The starting design is a 63-residue minibinder that lays its second and third helices against a largely hydrophobic, mostly helical surface of thymidylate kinase from the Microgenomates group.

Target sequence: MAGRADKGKFIVIEGNDGSGKTTQLELLKSFLTKKQTPVQIFDFPQYQTFHGEFLGRLLNGEFGDLDQINPYLVTFPYALDRLGATPYIKAALDSGKIVLSNRYVTSNLAHQSGRLPKEKRRSFIDWNIELEYYVNGLPREDAVVFLYVPHKNARKLLKKRQRRGLDIAENDQEYLSGAEEGYLYLADRFDHWIKIDCVDEKGKILPKNEIHKRIVLELSSRHLI

Starting design: MTIDEVLKRIFEKANAKSFDPSNLTDEEFFVELFELLMKLDDDEDIEEAVDLAAKLYVVYFKR

The predicted pose of the binder on its target:
């Protein structure tokens, strides 16, 4: 059997909604395809699967407001959704493809930990890592590209475009703040996380092609692409 | 520990009647288990029960 040098690389794209994950994933896919590099895409949650469809019902409030459901319990269906993809991710990597994932375990680590009191967040993250990477045997990503757009900058820009009466609800602000804290903690804790600062000094989002060039530079310098 | 022993502990924590998983599809069983876990009201009980359920579910039903 060939050594690990033949295995593909697993790259996860992370960030808050509105950070441009889908745009950057598509640009990276196009770049790799033009270089004739085989690529396979995963997108979590997998809403067309049983557990992904169940998550859709959960997020739509069928079991009550999400902020009232314990983060450990919310993790259960998310973990099963990702587990269902594991044989396909492993097969893609074993065939030498680059795997690009829009979200992964890494989204759950940030978002669900951010819903907990700060003193409980690390133990939740450690538990989630143990469950999914070690007990469930999910493949470990080689890099996480974290598209950082501070939620306050995104809220400020959205507010300037609204005329009247439509502010982000207080609960959404707390949720977004907690998730941001989770992402920043993970990016500081783990060396394979690559934080891409997506705003300039004035809080304006950088052009998509400039962000793309930074992603390619960072991944290439690590020999991942 | 067996899946029956895990379920018994979860039922005791939830103060609920047991159910017979042998007549359920895997999907129906997951939904019943999730709804049972939703009945727990103490965060430490929830964390312990979910940890047991999630780890043993994978070993016995999905591997």
């Amino acid at each position: 059997m060939a050594g690990r040098a033949d295995k593909g690389k697993f790259i996860v794209i992370e960030g808050n909604d509105g950070s441009g994950k889908t745009t950057q994933l598509e640009l990276l896919k196009s770049f790799l395809t033009k270089k004739q590099t085989p690529v396979q895409i995963f997108d979590f949650p997998q809403y067309q699967t049983f557990h992904g469809e169940f998550l859709g019902r959960l997020l739509n409030g069928e079991f009550g407001d999400l902020d009232q459901i314990n983060p450990y319990l919310v993790t259960f269906p998310y973990a099963l959704d990702r587990l269902g993809a594991t044989p396909y991710i492993k097969a893609a990597l074993d065939s030498g493809k680059i795997v690009l994932s829009n979200r992964y375990v890494t989204s759950n680590l940030a978002h669900q930990s951010g819903r907990l009191p700060k003193e409980k967040r690390r133990s939740f993250i450690d538990w989630n890592i143990e469950l999914e990477y070690y007990v469930n045997g999910l493949p470990r990503e080689d890099a996480v590209v974290f598209l950082y757009v501070p939620h306050k900058n995104a809220r400020k820009l959205l507010k300037k475009r609204q005329r009247r009466g439509l502010d982000i609800a207080e609960n959404d602000q707390e949720y977004l703040s907690g998730a941001e804290e989770g992402y920043l903690y993970l990016a500081d804790r783990f060396d394979h996380w690559i934080k891409i600062d997506c705003v300039d000094e004035k809080g304006k989002i950088l052009p998509k092609n400039e962000i793309h060039k930074r992603i390619v530079l960072e991944l290439s310098s690590r020999h991942l692409i | 520990m067996t899946i029956d022993e895990v379920l018994k502990r979860i039922f005791e924590k939830a103060n609920a009647k047991s159910f017979d998983p042998s007549n359920l599809t895997d999907e129906e069983f997951f939904v019943e288990l999730f709804e049972l876990l939703m009945k727990l009201d103490d965060d430490e009980d929830i964390e312990e029960a979910v940890d047991l359920a999630a780890k043993l579910y994978v070993v016995y039903f999905k591997r």

From binder helix 2, Phe30, Phe34 and Leu37 cover a patch that includes target Phe54, Leu73, Phe76 and Pro77. From helix 3, Val50, Ala54 and Tyr57 extend the interface across target Tyr72, Phe76, Leu80 and Leu131. Binder Asp43 and Asp51 hydrogen-bond to target Asn70 and Trp127, and binder Lys55 forms a salt bridge with target Glu130.

All structures and outcomes here are computed predictions, untested by experiment. Each step mutates the template, the best design so far, and is compared with it.

## Step 1: positions 27, 37 and 63

Together, p.Glu27Ala, p.Leu37Glu and p.Arg63Tyr are predicted to diminish binding sharply. The model cannot place the variant reliably. In the template, binder Glu27 touches target Phe50, binder Arg63 has no steady partner, and binder Leu37 lies against target Leu73 and Phe76. Burying a carboxylate against these nonpolar residues is a plausible cause, though the mutations are not separated.

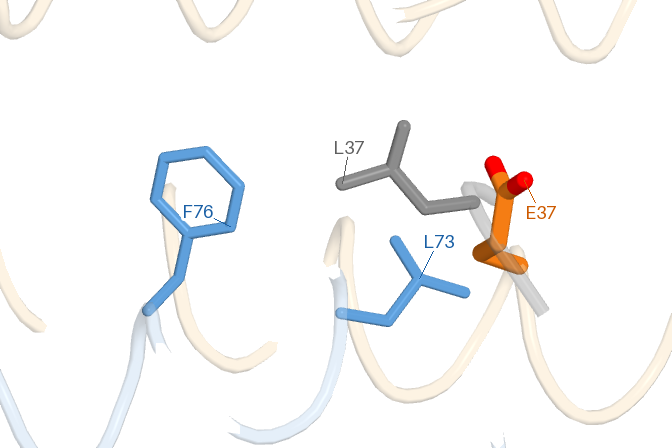
Binder p.Leu37Glu near target Leu73 and Phe76, with the old side chain gray, the new one orange and target residues blue. Only one of the repeated predictions is pictured each time, with dashes for its possible hydrogen bonds; a bond that most other predictions lack is treated as absent in the text.

## Step 2: positions 33 and 47

The pair p.Leu33Tyr and p.Glu47Ala is predicted to be harmless, without improving on the template. Binder Tyr33 meets target Phe76 as the leucine does, and binder Ala47 retains target Tyr72 while also touching Trp127. Neighboring contacts are redistributed. Apparently position 33 has room for a ring and position 47 needs no charge. Neither mutation is kept.

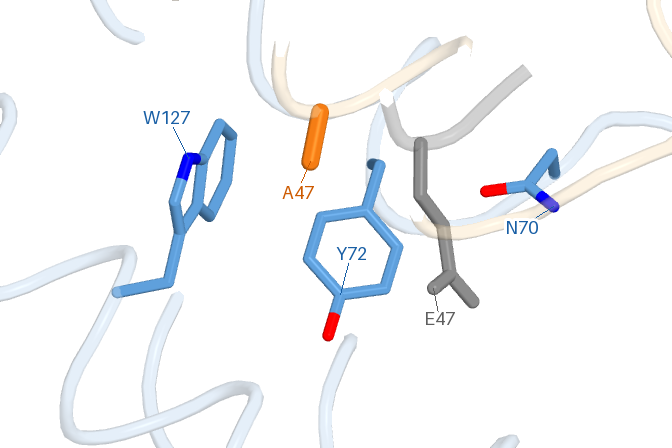
Binder p.Glu47Ala with target Asn70, Tyr72 and Trp127.

## Step 3: positions 43, 50 and 57

With p.Asp43Ser, p.Val50Leu and p.Tyr57Phe, the design is far less likely to bind, by the model. Binder Ser43 loses the hydrogen bond to target Asn70, while binder Phe57 preserves the tyrosine's contacts. The larger Leu50 adds target Phe76, but binder Ala54 loses that ring and Lys55 loses target Glu130 and Val135. Extra bulk may lift helix 3, although the missing hydrogen bond could also matter.

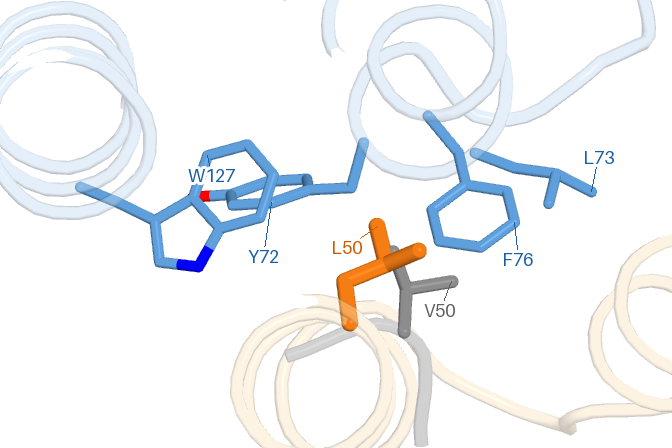
Binder p.Val50Leu among target Tyr72, Leu73, Phe76 and Trp127.

## Step 4: positions 34 and 51

Introducing p.Phe34Trp and p.Asp51Gly leaves predicted binding about the same. Binder Trp34 keeps the phenylalanine's partners and adds target Leu58. Binder Gly51 gives up the hydrogen bond to target Trp127, and the salt bridge to target Glu130 disappears as binder Asp43 forms one with target Lys120. Either each mutation is tolerated or their effects cancel. The template stays.

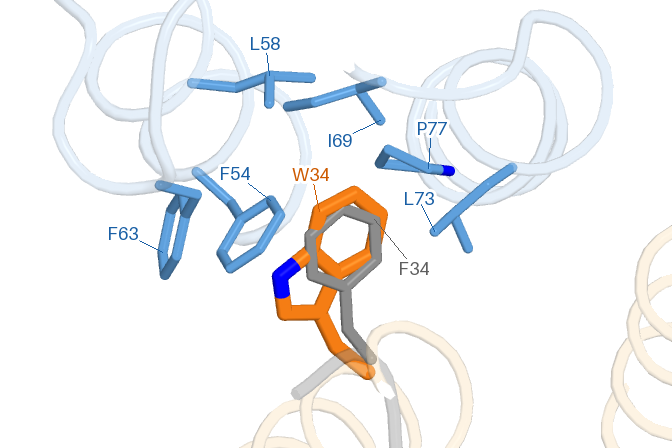
Binder p.Phe34Trp with target Phe54, Leu58, Phe63, Ile69, Leu73 and Pro77.

## Step 5: positions 46 and 54

The mutations p.Ile46Val and p.Ala54Lys are predicted to destabilize the complex severely. Binder Val46 only grazes target Asn70, which the isoleucine contacts. Where binder Ala54 fits against target Phe76 and Leu131, lysine makes only glancing contact, and the polar links to target Trp127 and Glu130 vanish. A long, charged side chain probably suits this close, nonpolar spot poorly.

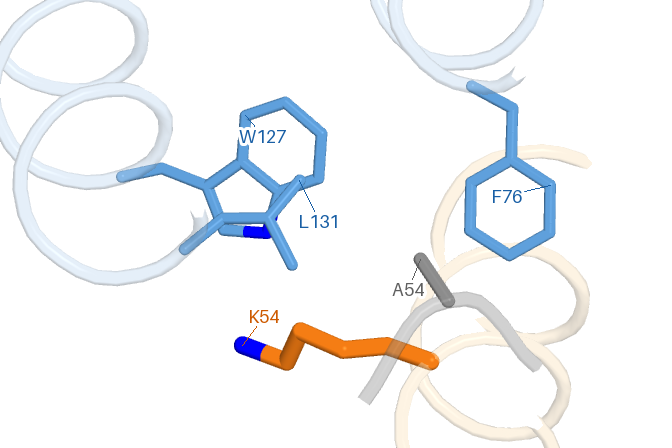
Binder p.Ala54Lys beside target Phe76, Trp127 and Leu131.

## Step 6: positions 33 and 37

Combining p.Leu33Tyr with p.Leu37Asn is predicted to be very harmful. No dependable binding arrangement emerges. Since binder Tyr33 is tolerated in step 2, suspicion falls on Asn37, whose amide would replace hydrocarbon against target Leu73 and Phe76. As in step 1, a polar residue here accompanies a large loss.

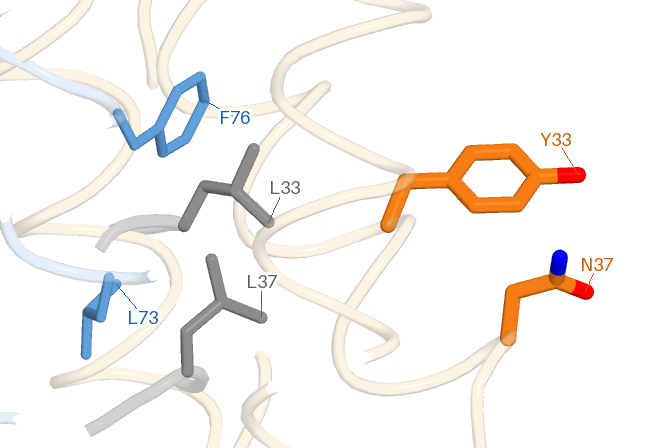
Binder p.Leu33Tyr and p.Leu37Asn near target Leu73 and Phe76, with the variant laid onto the template's pose.

## Step 7: positions 30 and 34

After p.Phe30Arg and p.Phe34Tyr, binding is much less likely, by the model. The binder's position becomes uncertain. In the template, Phe30 nestles among target Phe50, His51, Phe54, Phe76, Pro77 and Leu80, with binder Phe34 covering the adjoining patch. Bringing a charge and a hydroxyl into these sites would probably strip them of water with little compensation.

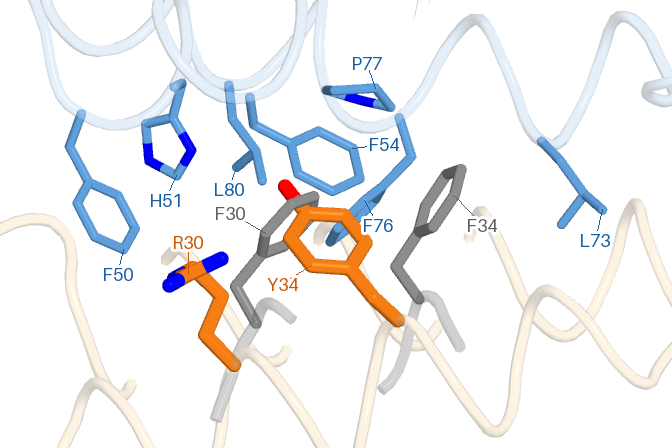
Binder p.Phe30Arg and p.Phe34Tyr with target Phe50, His51, Phe54, Leu73, Phe76, Pro77 and Leu80.

## Step 8: positions 3, 38 and 43

The combination of p.Ile3Met, p.Met38Leu and p.Asp43Glu is predicted to boost binding. Binder Leu38 retains target Ile69 and Leu73 and adds Phe63, which binder Glu35 now touches too. The longer Glu43 trades the hydrogen bond to target Asn70 for a salt bridge with target Lys120. Binder position 3 has no steady target contact before or after. Fuller coverage of the target's Phe63 loop may help, but no mutation can be credited alone. All three enter the template.

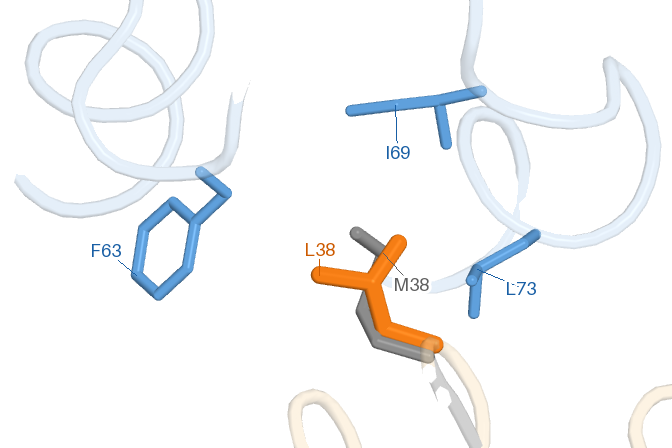
Binder p.Met38Leu against target Phe63, Ile69 and Leu73.

## Step 9: positions 47 and 57

On the new template, p.Glu47Ala and p.Tyr57Gln are predicted to diminish binding. Binder Ala47 still touches target Tyr72 and is tolerated in step 2, making Gln57 the likelier cause. The glutamine keeps target Leu80 but loses Phe76, presumably because it lacks the broad face of a ring. The polar links to target Trp127 and Glu130 also disappear.

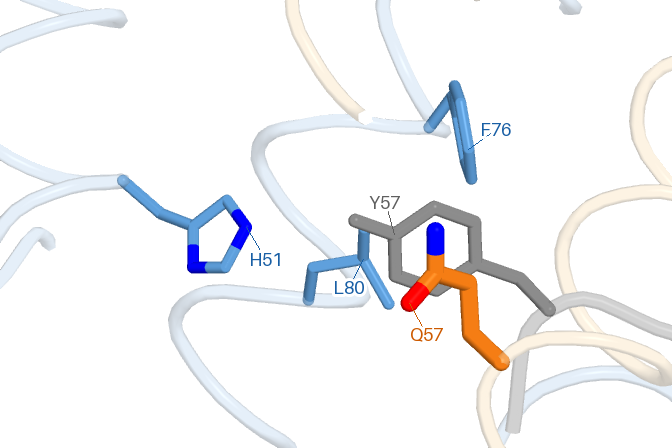
Binder p.Tyr57Gln with target His51, Phe76 and Leu80.

## Step 10: positions 34 and 46

For p.Phe34Gly with p.Ile46Phe, the prediction is a greatly destabilized complex. The model finds no convincing placement. Glycine removes the binder ring that spans target Phe54, Leu58, Phe63, Leu73 and Pro77, probably leaving a cavity and loosening helix 2. The bulkier binder Phe46 might also crowd target Asn70.

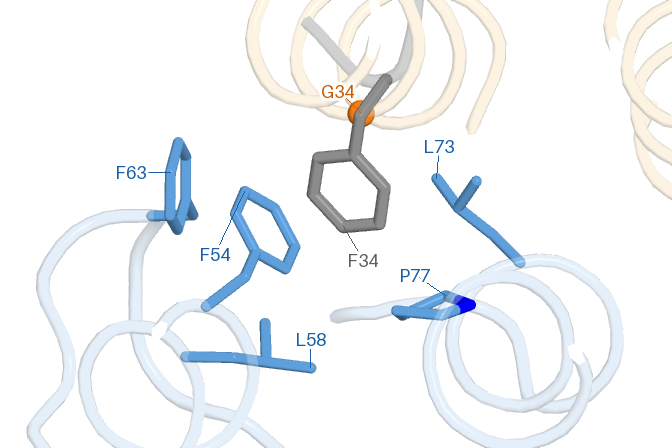
Binder p.Phe34Gly near target Phe54, Leu58, Phe63, Leu73 and Pro77, with the variant superimposed on the template's pose.

## Step 11: positions 30 and 57

Predicted binding is greatly diminished by p.Phe30Leu and p.Tyr57Arg. Binder Leu30 holds only target Phe50 and Phe54, while binder Arg57 leaves target Phe76 and Leu80 and just brushes Leu83. Both mutations thus uncover the same nonpolar surface. A new salt bridge between binder Glu27 and target Arg57 apparently cannot make up for the missing rings.

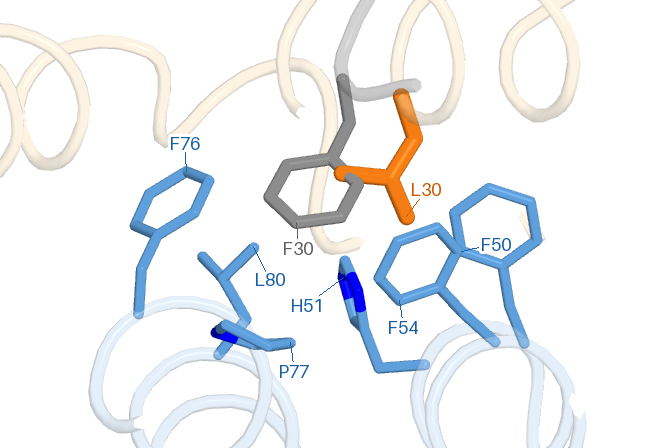
Binder p.Phe30Leu with target Phe50, His51, Phe54, Phe76, Pro77 and Leu80.

## Step 12: positions 50, 51 and 54

A variant carrying p.Val50Met, p.Asp51Lys and p.Ala54Lys is far less likely to bind, by the model. Binder Met50 exchanges target Trp127 for Phe76, binder Lys51 loses the hydrogen bond to Trp127, and binder Lys54 moves from Phe76 toward Trp127. The whole binder shifts, and its Phe30 and Leu33 also lose target Phe76. As in steps 3 and 5, this face of helix 3 seems short of room for longer side chains.

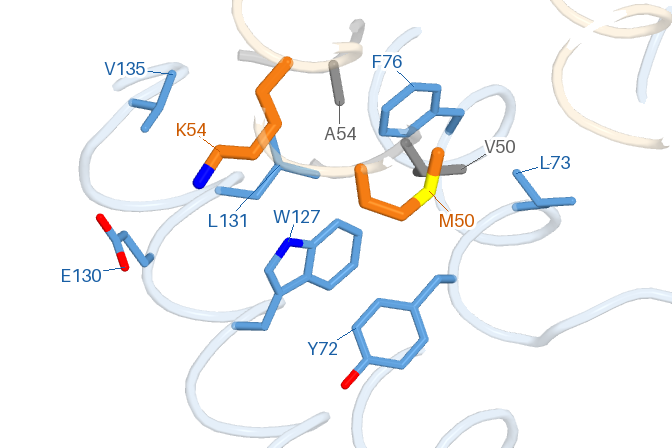
Binder p.Val50Met and p.Ala54Lys with target Tyr72, Leu73, Phe76, Trp127, Glu130, Leu131 and Val135.

## Step 13: positions 30 and 46

The model predicts p.Phe30Glu with p.Ile46Val to be strongly harmful. Binder Glu30 hydrogen-bonds to target His51 and still touches Phe54, but abandons the rest of the phenylalanine's pocket. Binder Val46 only skims target Asn70 and Tyr72. A hydrogen bond seems a poor exchange for broad aromatic contact, though Val46, also present in step 5, may share the blame.

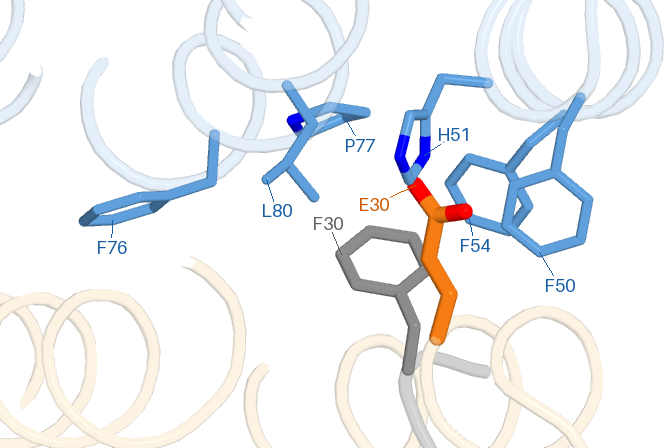
Binder p.Phe30Glu among target Phe50, His51, Phe54, Phe76, Pro77 and Leu80.

## Step 14: positions 35, 47 and 58

Taken together, p.Glu35Tyr, p.Glu47Ile and p.Val58Glu are predicted to be harmless but no better, and are not kept. Each residue retains its partner: binder Tyr35 meets target Phe63, Ile47 meets target Tyr72, and Glu58 meets target Leu83. These positions probably lie at the rim, where a side chain can touch the target while leaving any charge in water.

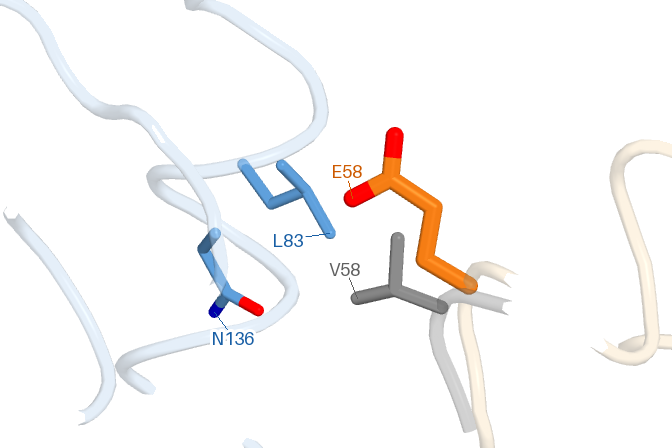
Binder p.Val58Glu beside target Leu83 and Asn136.

## Step 15: positions 27, 53 and 57

The set p.Glu27Met, p.Ala53Val and p.Tyr57Trp is predicted to destabilize the complex markedly. Locally, little looks amiss: binder Met27 adds target Phe54, Val53 closes on target Phe76, and Trp57 keeps target Phe76 and Leu80. However, binder Phe30 loses target Phe50 and His51, and binder Leu33 loses Phe76. The added bulk may displace these neighbors, but the contacts do not single out a cause.

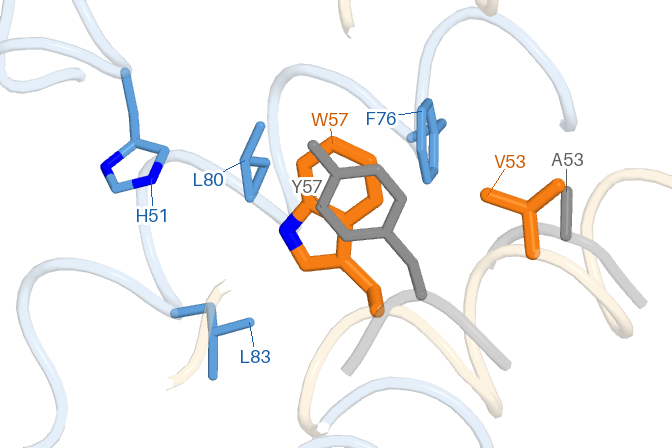
Binder p.Tyr57Trp and p.Ala53Val with target His51, Phe76, Leu80 and Leu83.

## Step 16: positions 53 and 54

With p.Ala53Gly and p.Ala54Gln, predicted binding is heavily diminished. Binder Gly53, like the alanine, hardly reaches target Phe76. Binder Gln54 adds target Leu80 and a hydrogen bond to Asn136, yet binder Tyr57 loses target Phe76 and the Glu130 salt bridge breaks. Glutamine may wedge the surfaces apart despite its new contacts, and glycine may weaken the helix.

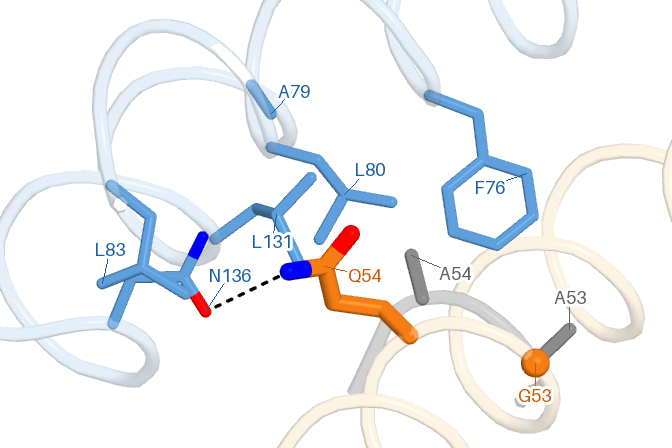
Binder p.Ala54Gln and p.Ala53Gly with target Phe76, Ala79, Leu80, Leu83, Leu131 and Asn136.

## Step 17: positions 53 and 58

The mutations p.Ala53Val and p.Val58Ile are predicted to be helpful. Binder Val53 rests against target Phe76, which alanine scarcely reaches, and binder Ile58 keeps target Leu83 while extending to Asn136. Binder Glu43 switches from target Lys120 to a hydrogen bond with Asn70. These modest enlargements plausibly fill gaps without disturbing the fit. Neither is tested alone, but the result suggests that Val53 by itself does not explain step 15. Both are kept.

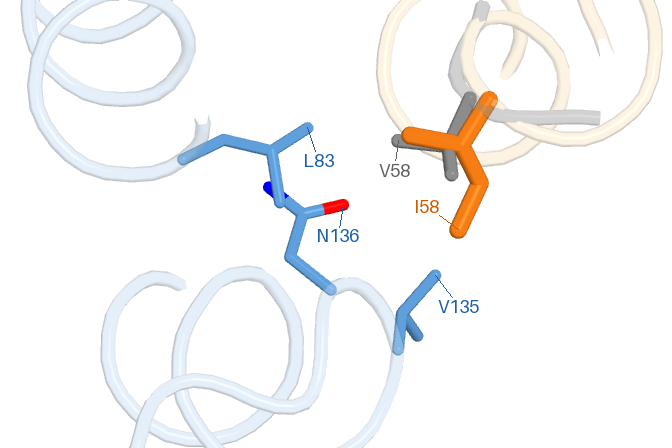
Binder p.Val58Ile near target Leu83, Val135 and Asn136.

## The resulting design

The best design overall carries p.Ile3Met, p.Met38Leu, p.Asp43Glu, p.Ala53Val and p.Val58Ile. Its interface is modelled with confidence, and it is more likely to bind than the starting design, by the model.

Final design: MTMDEVLKRIFEKANAKSFDPSNLTDEEFFVELFELLLKLDDEEDIEEAVDLVAKLYIVYFKR

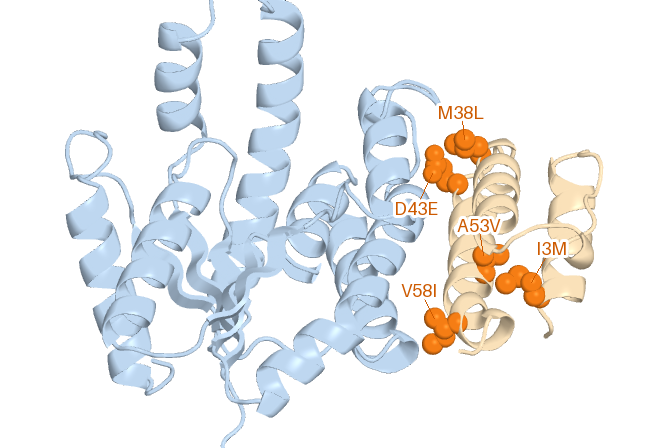
The final complex, with the target pale blue, the binder pale orange and side chains that differ from the start as orange spheres.

## What the target wants

The predictions favor a continuous hydrophobic face around target Phe54, Leu73, Phe76 and Leu80. On binder helix 2, that means phenylalanine at 30, phenylalanine or tryptophan at 34, and leucine at 37 and 38. On helix 3, they favor isoleucine at 46, compact valines at 50 and 53, alanine at 54, tyrosine at 57 and isoleucine at 58. An acidic residue at 43 can reach target Asn70 or Lys120. Binder positions 33, 35, 47 and 58 accept varied chemistry, and the polar links from 51 and 55 can be lost without a net predicted penalty.

Because the mutations come in groups, individual preferences remain inferences. The predictions argue against polar or charged residues at binder positions 30 and 37, against removing the rings at 30, 34 or 57, and against longer side chains at 50 and 54, even when they add contacts.